# Side-chain swaps in a minibinder against a polyketide cyclase

The target is a polyketide cyclase from a Gammaproteobacteria bacterium.

Target sequence: MQPSAVSRPAPSTGSRVRFTHTQVYRAALEDVFPLLCPVREYEYLPQWQCRIVRLDSGLIEEGGVFTTEDGGDVWVVARYVSNKSIRFIRVNAWRTMSYSIDVQPAPPGEVRLHWEQVITGLDAEGNRQVEVLRESDFRQMLDGMQALLQHYLDSGAMRQQ

Starting binder: MLTKEEIEEKLYEIIEKYSNYDKDAVIRLSFDNGFTIFILFLKKGFIVYTYNFFSSIKYENEEEGFEKIKKLLSKYSNDDSKIKLEVEGLDEER

Predicted starting complex, target first:
């Protein structure tokens, strides 16, 4: 391309963070993985609420769409391979967020889930939101989820706060 | 670690400190179940954002924002809960 007056988008301006964390569960993989589902999370996450836009099977599936209760965040299931991998894309007015969950090798009786979160700001306000996040925030959230899910796996009941 | 009532009292103090909206700050409230609420005060606004799986909500006026924070505290805790409070100023004073 010749240098010219042709308009081009501005260079990259979005702040980005990438956080990782590995959860470990004492359970069979086929008992854990299906619970990673916006419908099934009602069974063990006390504060979880969502609005289903489209789930043909009634459970998590590739291409499924759901939102937070207020509609402010849209979630798309970008990949779903049973007992292997999930990717969510989550978007709101300020940020895009990618979540990947991948099953890792583990000893018998354990399930290891590797999580990756990538968050990108969409404008100056979103960039400031992204820039204040720490990897420990992500790890703490996932450690909390792990405790709740493990309790459910052990007892069959939701742990109340 | 603070009780729900102590957090509400602290929030009034923090809001007064940033009441003119001249400074940015982050408040992190961490609950026993590991969930965190982020409250972000951005320049020229009283803005509450939550960072968790559940929601991302913006409130642009102080009265609405504070009432919503109190509702979130009630949603994520009860009178016996212990909550970790962290406050980080983003535009440090000299």
């Amino acid at each position: 391309m010749q240098p010219s007056a042709v308009s081009r988008p501005a260079p990259s301006t979005g702040s980005r963070v990438r956080f990782t964390h590995t959860q470990v569960y004492r359970a069979a993989l086929e008992d854990v993985f299906p619970l990673l589902c916006p419908v099934r999370e009602y069974e063990y996450l006390p504060q979880w609420q969502c609005r289903i836009v489209r789930l043909d099977s009634g459970l998590i599936e590739e291409g499924g769409v759901f939102t937070t209760e207020d509609g402010g965040d849209v979630w798309v299931v970008a990949r779903y391979v049973s007992n292997k991998s999930i990717r969510f894309i989550r978007v709101n007015a300020w940020r895009t967020m990618s979540y990947s969950i991948d099953v890792q090798p583990a000893p018998p009786g354990e399930v290891r889930l590797h999580w990756e979160q990538v968050i990108t700001g969409l404008d100056a306000e979103g960039n400031r939101q992204v820039e204040v996040l720490r990897e420990s925030d992500f790890r703490q959230m996932l450690d909390g989820m792990q405790a709740l899910l493990q309790h459910y796996l052990d007892s069959g009941a939701m742990r109340q706060q | 670690m603070l009780t729900k009532e102590e957090i509400e009292e602290k929030l009034y103090e923090i809001i007064e400190k940033y009441s003119n909206y001249d400074k940015d700050a982050v408040i992190r409230l961490s609950f026993d179940n590991g969930f965190t609420i982020f409250i972000l005060f951005l320049k020229k606004g009283f803005i509450v954002y939550t960072y968790n799986f559940f929601s991302s909500i913006k409130y642009e006026n102080e009265e609405e924002g504070f009432e919503k924070i109190k509702k979130l505290l009630s949603k994520y805790s009860n009178d016996d809960s212990k909550i970790k409070l962290e406050v980080e100023g983003l535009d440090e004073e000299r």

All structures and binding outcomes here are computed, and none is measured.

## Ile47Lys

With Ile47Lys, predicted affinity is about maintained. The binder's Ile47, on strand 3, only grazes target Glu125, and lysine finds no steady partner despite its complementary charge. The starting design remains the baseline, the design that each candidate must beat.

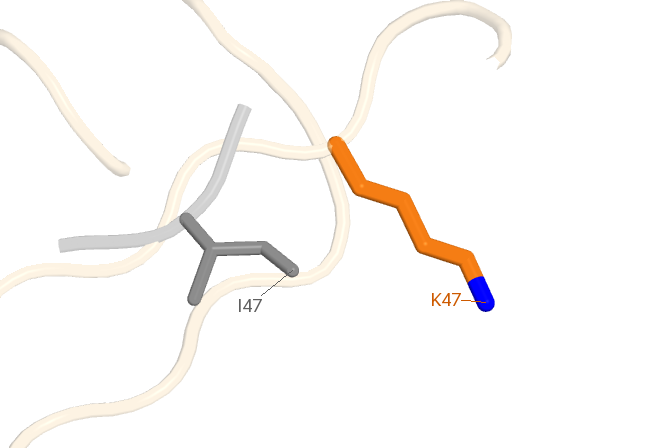
Ile47Lys, with the old binder overlaid on the new pose: old side chain gray, new orange, and target residues blue, though none is close enough to draw here. Each close-up shows one of several predicted models, with close polar atoms joined by dashes; the text follows the consensus of the predictions, so the two can differ.

## Asp24Gly

The Asp24Gly candidate roughly matches the baseline in predicted binding. Glycine removes a loop salt bridge to target Arg128, which suggests that this pair contributes little. Asp24 stays.

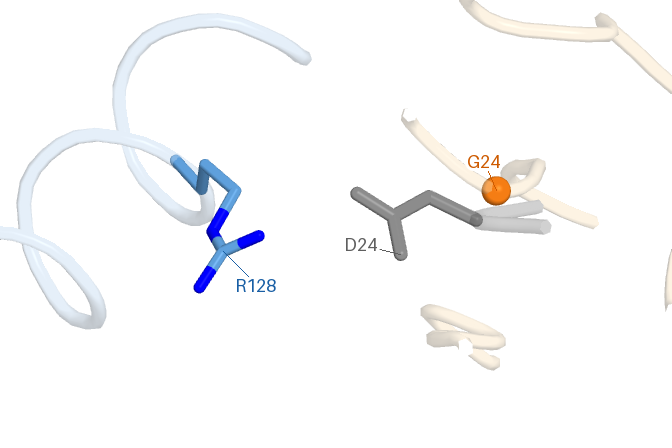
Asp24Gly beside target Arg128.

## Arg28Leu + Ser55Arg

Following Arg28Leu + Ser55Arg, the modelled complex is less stable. On binder strand 1, Arg28 forms a salt bridge to target Asp137 and a hydrogen bond to the Val132 backbone; leucine instead rests against target Gln140. The new loop arginine pairs with target Asp70 and Asp73, but the pose shifts and packing on target Gln129, Val132 and Leu133 is lost. The new charge pairs apparently cannot compensate, and neither swap is kept.

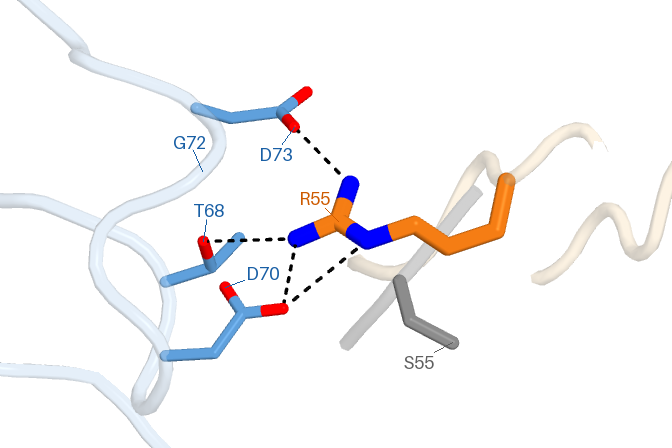
Ser55Arg near target Thr68, Asp70 and Asp73, with the old binder overlaid on the new pose.

## Tyr76Leu

With Tyr76Leu, predicted affinity improves. Both side chains lie against target Gln47 from binder helix 2, so the gain may arise elsewhere. Binder Ile47 now meets target Trp94 and Gln129, and binder Tyr49 hydrogen-bonds to the Gln129 backbone, although binder Phe53 loses some packing. This candidate becomes the baseline.

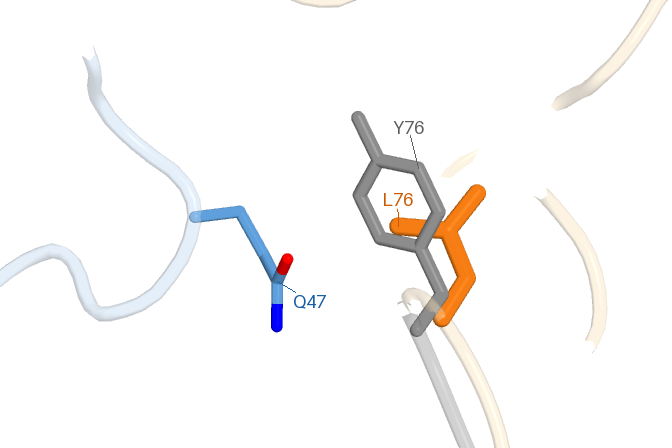
Tyr76Leu beside target Gln47.

## Phe35Tyr + Ile47Ser

The pair Phe35Tyr + Ile47Ser is predicted to underperform the baseline. Either ring at position 35, on strand 2, contacts target Gln47. Serine, however, gives up isoleucine's packing against target Trp94, Glu125 and Gln129. That lost nonpolar surface is a plausible cause, though the swaps are not separated. Both are dropped.

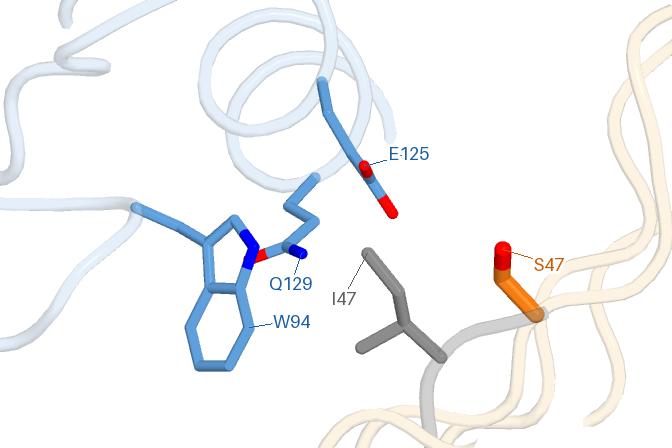
Ile47Ser with target Trp94, Glu125 and Gln129.

## Phe35Gln + Tyr51Leu

Following Phe35Gln + Tyr51Leu, the modelled complex is more stable. Glutamine leaves target Gln47 and only brushes Met141. In the binder loop, Leu51 loses tyrosine's hydrogen bond to target Gln117 but still nestles against Leu133, Asp137 and Phe138, while its backbone gains hydrogen bonds to target Arg90 and Tyr99. A smaller hydrophobic group may let the loop seat better, although either swap could be responsible. Both enter the baseline.

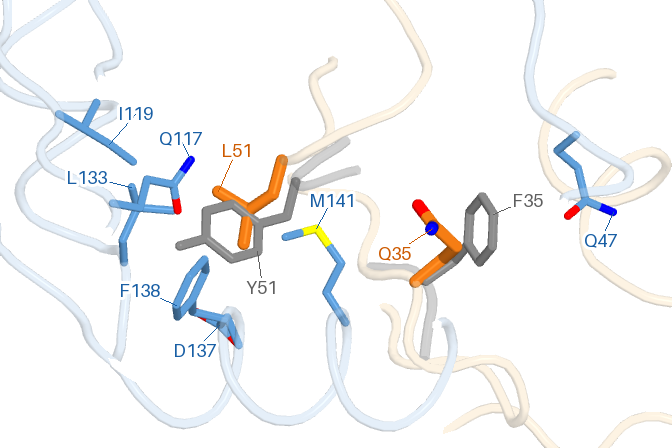
Tyr51Leu and Phe35Gln with target residues including Gln47, Gln117, Leu133 and Phe138.

## Tyr49Leu + Glu88Gln

With Tyr49Leu + Glu88Gln, predicted affinity worsens. On binder strand 3, Tyr49 lies against target Gln129 and hydrogen-bonds to its backbone; leucine, shorter and lacking a hydroxyl, does neither. On strand 5, neutral Gln88 loses the salt bridge to target Arg134. Either loss could matter, and the baseline stands.

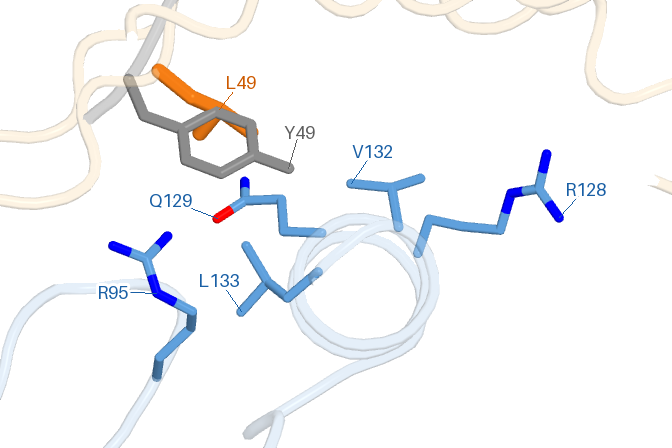
Tyr49Leu near target Gln129, Val132 and Leu133.

## Gln35Arg + Tyr49Met

The pair Gln35Arg + Tyr49Met falls far below the baseline in predicted binding. Arginine adds hydrogen bonds to target Gln47 and the Pro46 backbone. Methionine touches target Arg95 and Gln129 but cannot supply tyrosine's hydrogen bond. Packing alone may be insufficient here, though arginine could also carry a cost. Neither is kept.

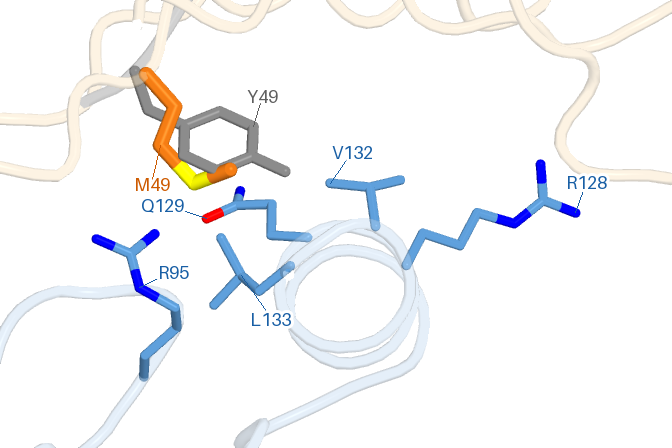
Tyr49Met near target Arg95, Arg128 and Gln129.

## Thr36Ser

Following Thr36Ser, the modelled complex is about equally stable. This strand 2 threonine only skims target Asp137 and Gln140, and serine still skims Asp137. The methyl group seems dispensable, even though some packing on target Gln129 disappears elsewhere. The baseline is unchanged.

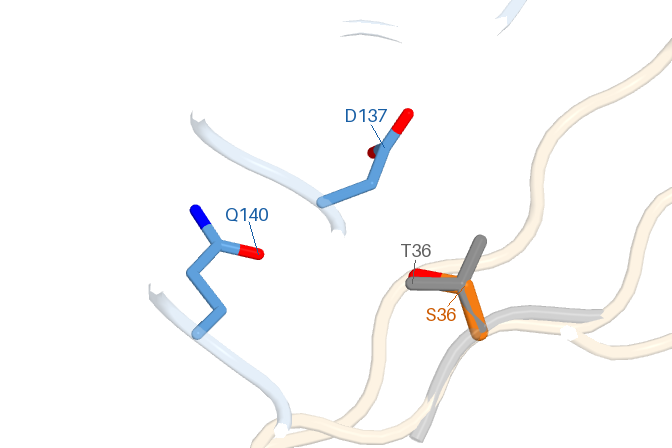
Thr36Ser beside target Asp137 and Gln140.

## Glu86Tyr

With Glu86Tyr, predicted affinity holds roughly level. The swap removes a salt bridge from strand 5 to target Arg134, and tyrosine makes no lasting contact. Binder Glu88 pairs with the same arginine, which may cushion the loss. Glu86 stays.

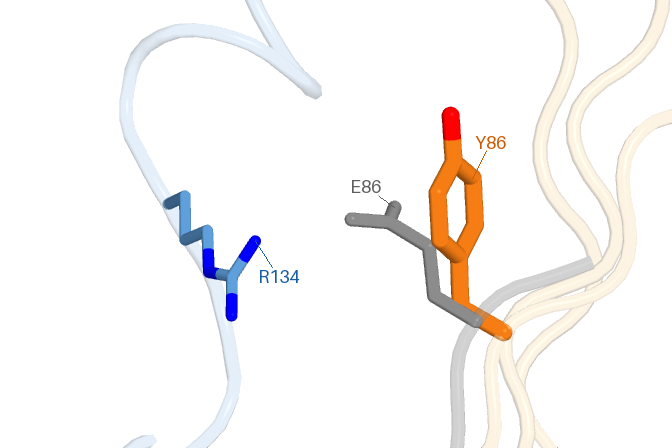
Glu86Tyr beside target Arg134.

## Arg28Met + Phe54Tyr

The pair Arg28Met + Phe54Tyr is predicted to underperform the baseline by a wide margin. No reliable pose emerges, so the new contacts are unknown. Methionine cannot reproduce arginine's salt bridge to target Asp137, whereas the loop residue Phe54 only grazes target Arg90 to begin with. Position 28 is thus the likelier cause, and the candidate is discarded.

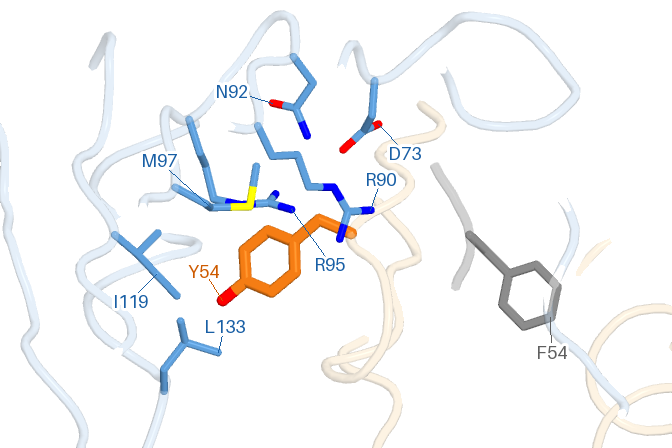
Phe54Tyr overlaid on the earlier design's pose, near target Asp73, Arg90 and Arg95.

## Leu51Ala + Phe53Leu

Following Leu51Ala + Phe53Leu, the modelled complex is far less stable. Alanine loses the packing against target Leu133, Asp137 and Phe138, along with the backbone hydrogen bonds to Arg90 and Tyr99. In the same binder loop, Leu53 still reaches target Gln47 and Trp48, but not Leu45. Shrinking both side chains probably leaves this largely hydrophobic region underfilled. Neither is kept.

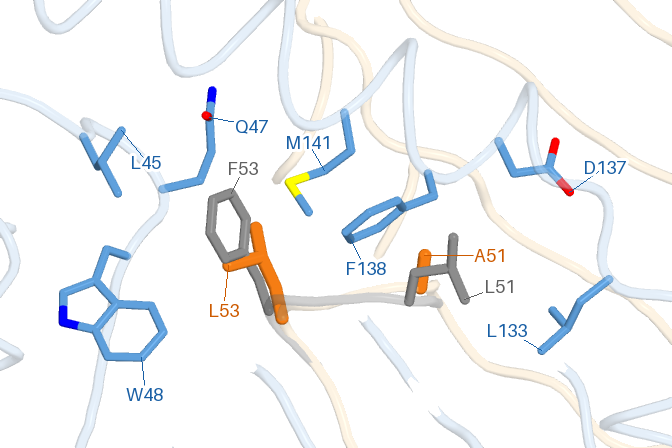
Leu51Ala and Phe53Leu with target residues including Leu45, Trp48, Leu133 and Phe138.

## Arg28Gln

With Arg28Gln, predicted affinity worsens sharply. Glutamine hydrogen-bonds to target Arg134 and Asp137, but the salt bridge and the bond to the Val132 backbone are gone. The pose shifts, and binder Tyr49 and Leu51 lose hydrogen bonds too. This lone swap suggests that arginine's charge and reach hold the wider interface in register. Arg28 stays.

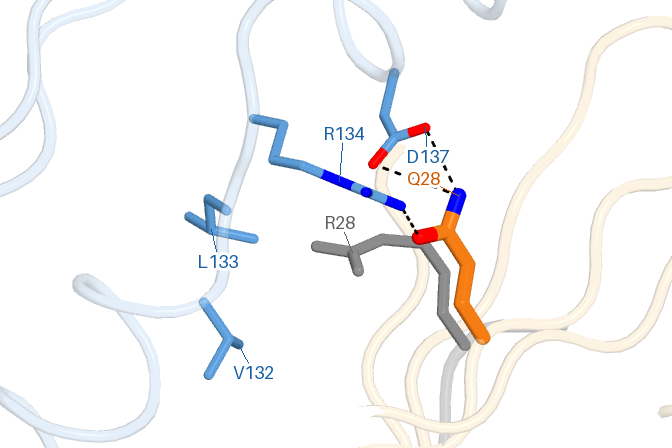
Arg28Gln with target Val132, Leu133, Arg134 and Asp137.

## Phe54Tyr + Ser56Ala

The pair Phe54Tyr + Ser56Ala outperforms the baseline in predicted binding. In the binder loop, Tyr54 makes only glancing contact with target Gln47 and Arg90, while Ala56 stays against target Trp94 and loses serine's hydrogen bond to Arg95. Binder Lys58 gains packing on target Glu125, but these contacts do not clearly explain the improvement. Both swaps enter the baseline.

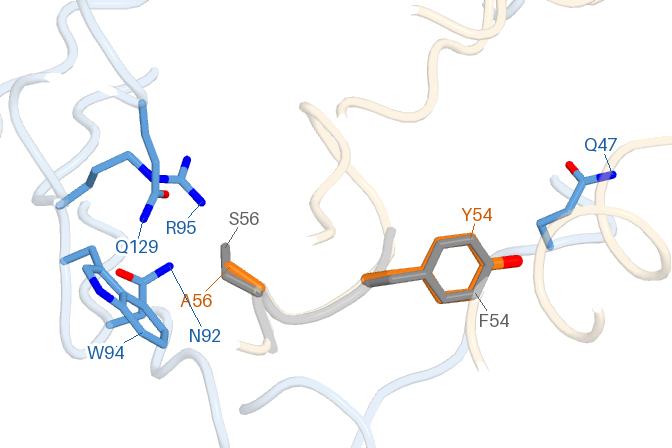
Ser56Ala and Phe54Tyr near target Gln47, Trp94 and Arg95.

## Tyr49Arg + Asn52Gly

Following Tyr49Arg + Asn52Gly, the modelled complex is much less stable. Arginine loses tyrosine's hold on target Gln129. Glycine loses asparagine's packing on target Met141 and its backbone hydrogen bond to Arg90, perhaps because the loop becomes more flexible. New hydrogen bonds to target Gln140 elsewhere do not rescue the candidate, and the baseline stands.

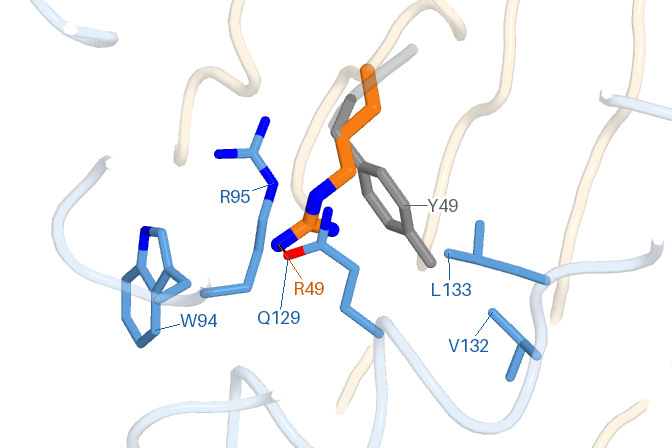
Tyr49Arg near target Trp94, Arg95 and Gln129.

## Tyr49Ile + Phe53His

With Tyr49Ile + Phe53His, predicted affinity worsens greatly. Isoleucine has no steady target contact. The more polar histidine gains a backbone hydrogen bond to target Arg90 but abandons Leu45, Gln47 and Trp48. The pose shifts, plausibly because two separate footholds weaken together. Both swaps are dropped.

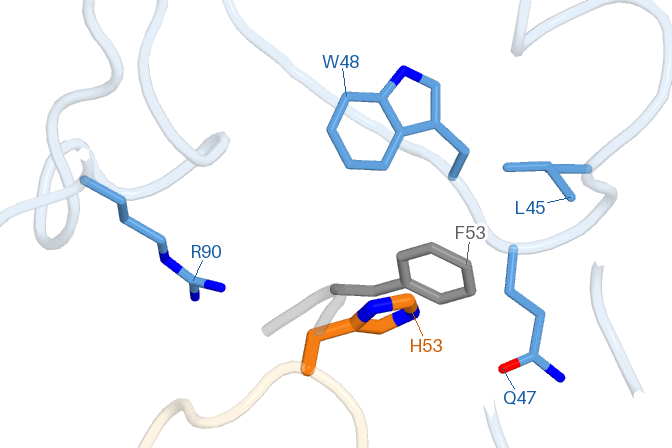
Phe53His with target Leu45, Gln47, Trp48 and Arg90.

## Phe35Gln + Tyr51Leu + Phe54Tyr + Ser56Ala + Tyr76Leu

The best design carries these five swaps. It is predicted to bind far better than the start, and its interface is modelled with confidence.

Final binder: MLTKEEIEEKLYEIIEKYSNYDKDAVIRLSFDNGQTIFILFLKKGFIVYTLNFYSAIKYENEEEGFEKIKKLLSKLSNDDSKIKLEVEGLDEER

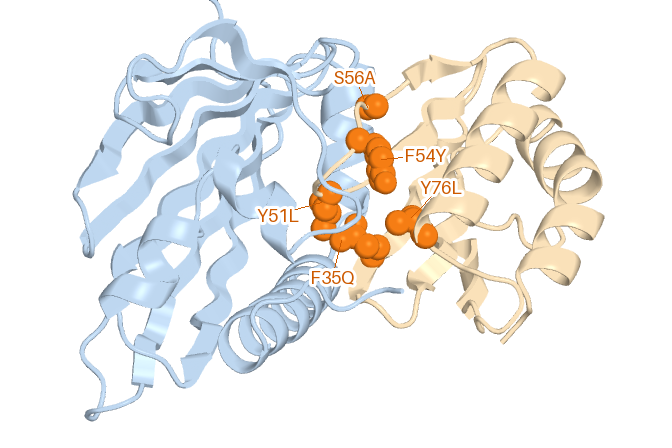
The final complex, with the target pale blue, the binder pale orange and the changed side chains as orange spheres.

The predictions most clearly favor arginine at binder position 28, linking target Asp137 and the Val132 backbone. They also favor tyrosine at 49, with its ring and hydroxyl at target Gln129. Every candidate replacing it fares worse, although each carries a second swap.

Paired swaps further suggest that the binder needs leucine at 51 against target Leu133, phenylalanine at 53 against target Leu45 and Trp48, and isoleucine at 47 against target Trp94. Leucine is preferred to tyrosine at 76, while binder Gln35, Tyr54 and Ala56 are supported only in combination. Binder positions 24, 36 and 86 tolerate the swaps tried.

The changes to avoid, on these predictions, are neutralizing binder Arg28, replacing Tyr49, and making the loop at 51 to 53 smaller or more polar, even when new polar contacts appear in exchange.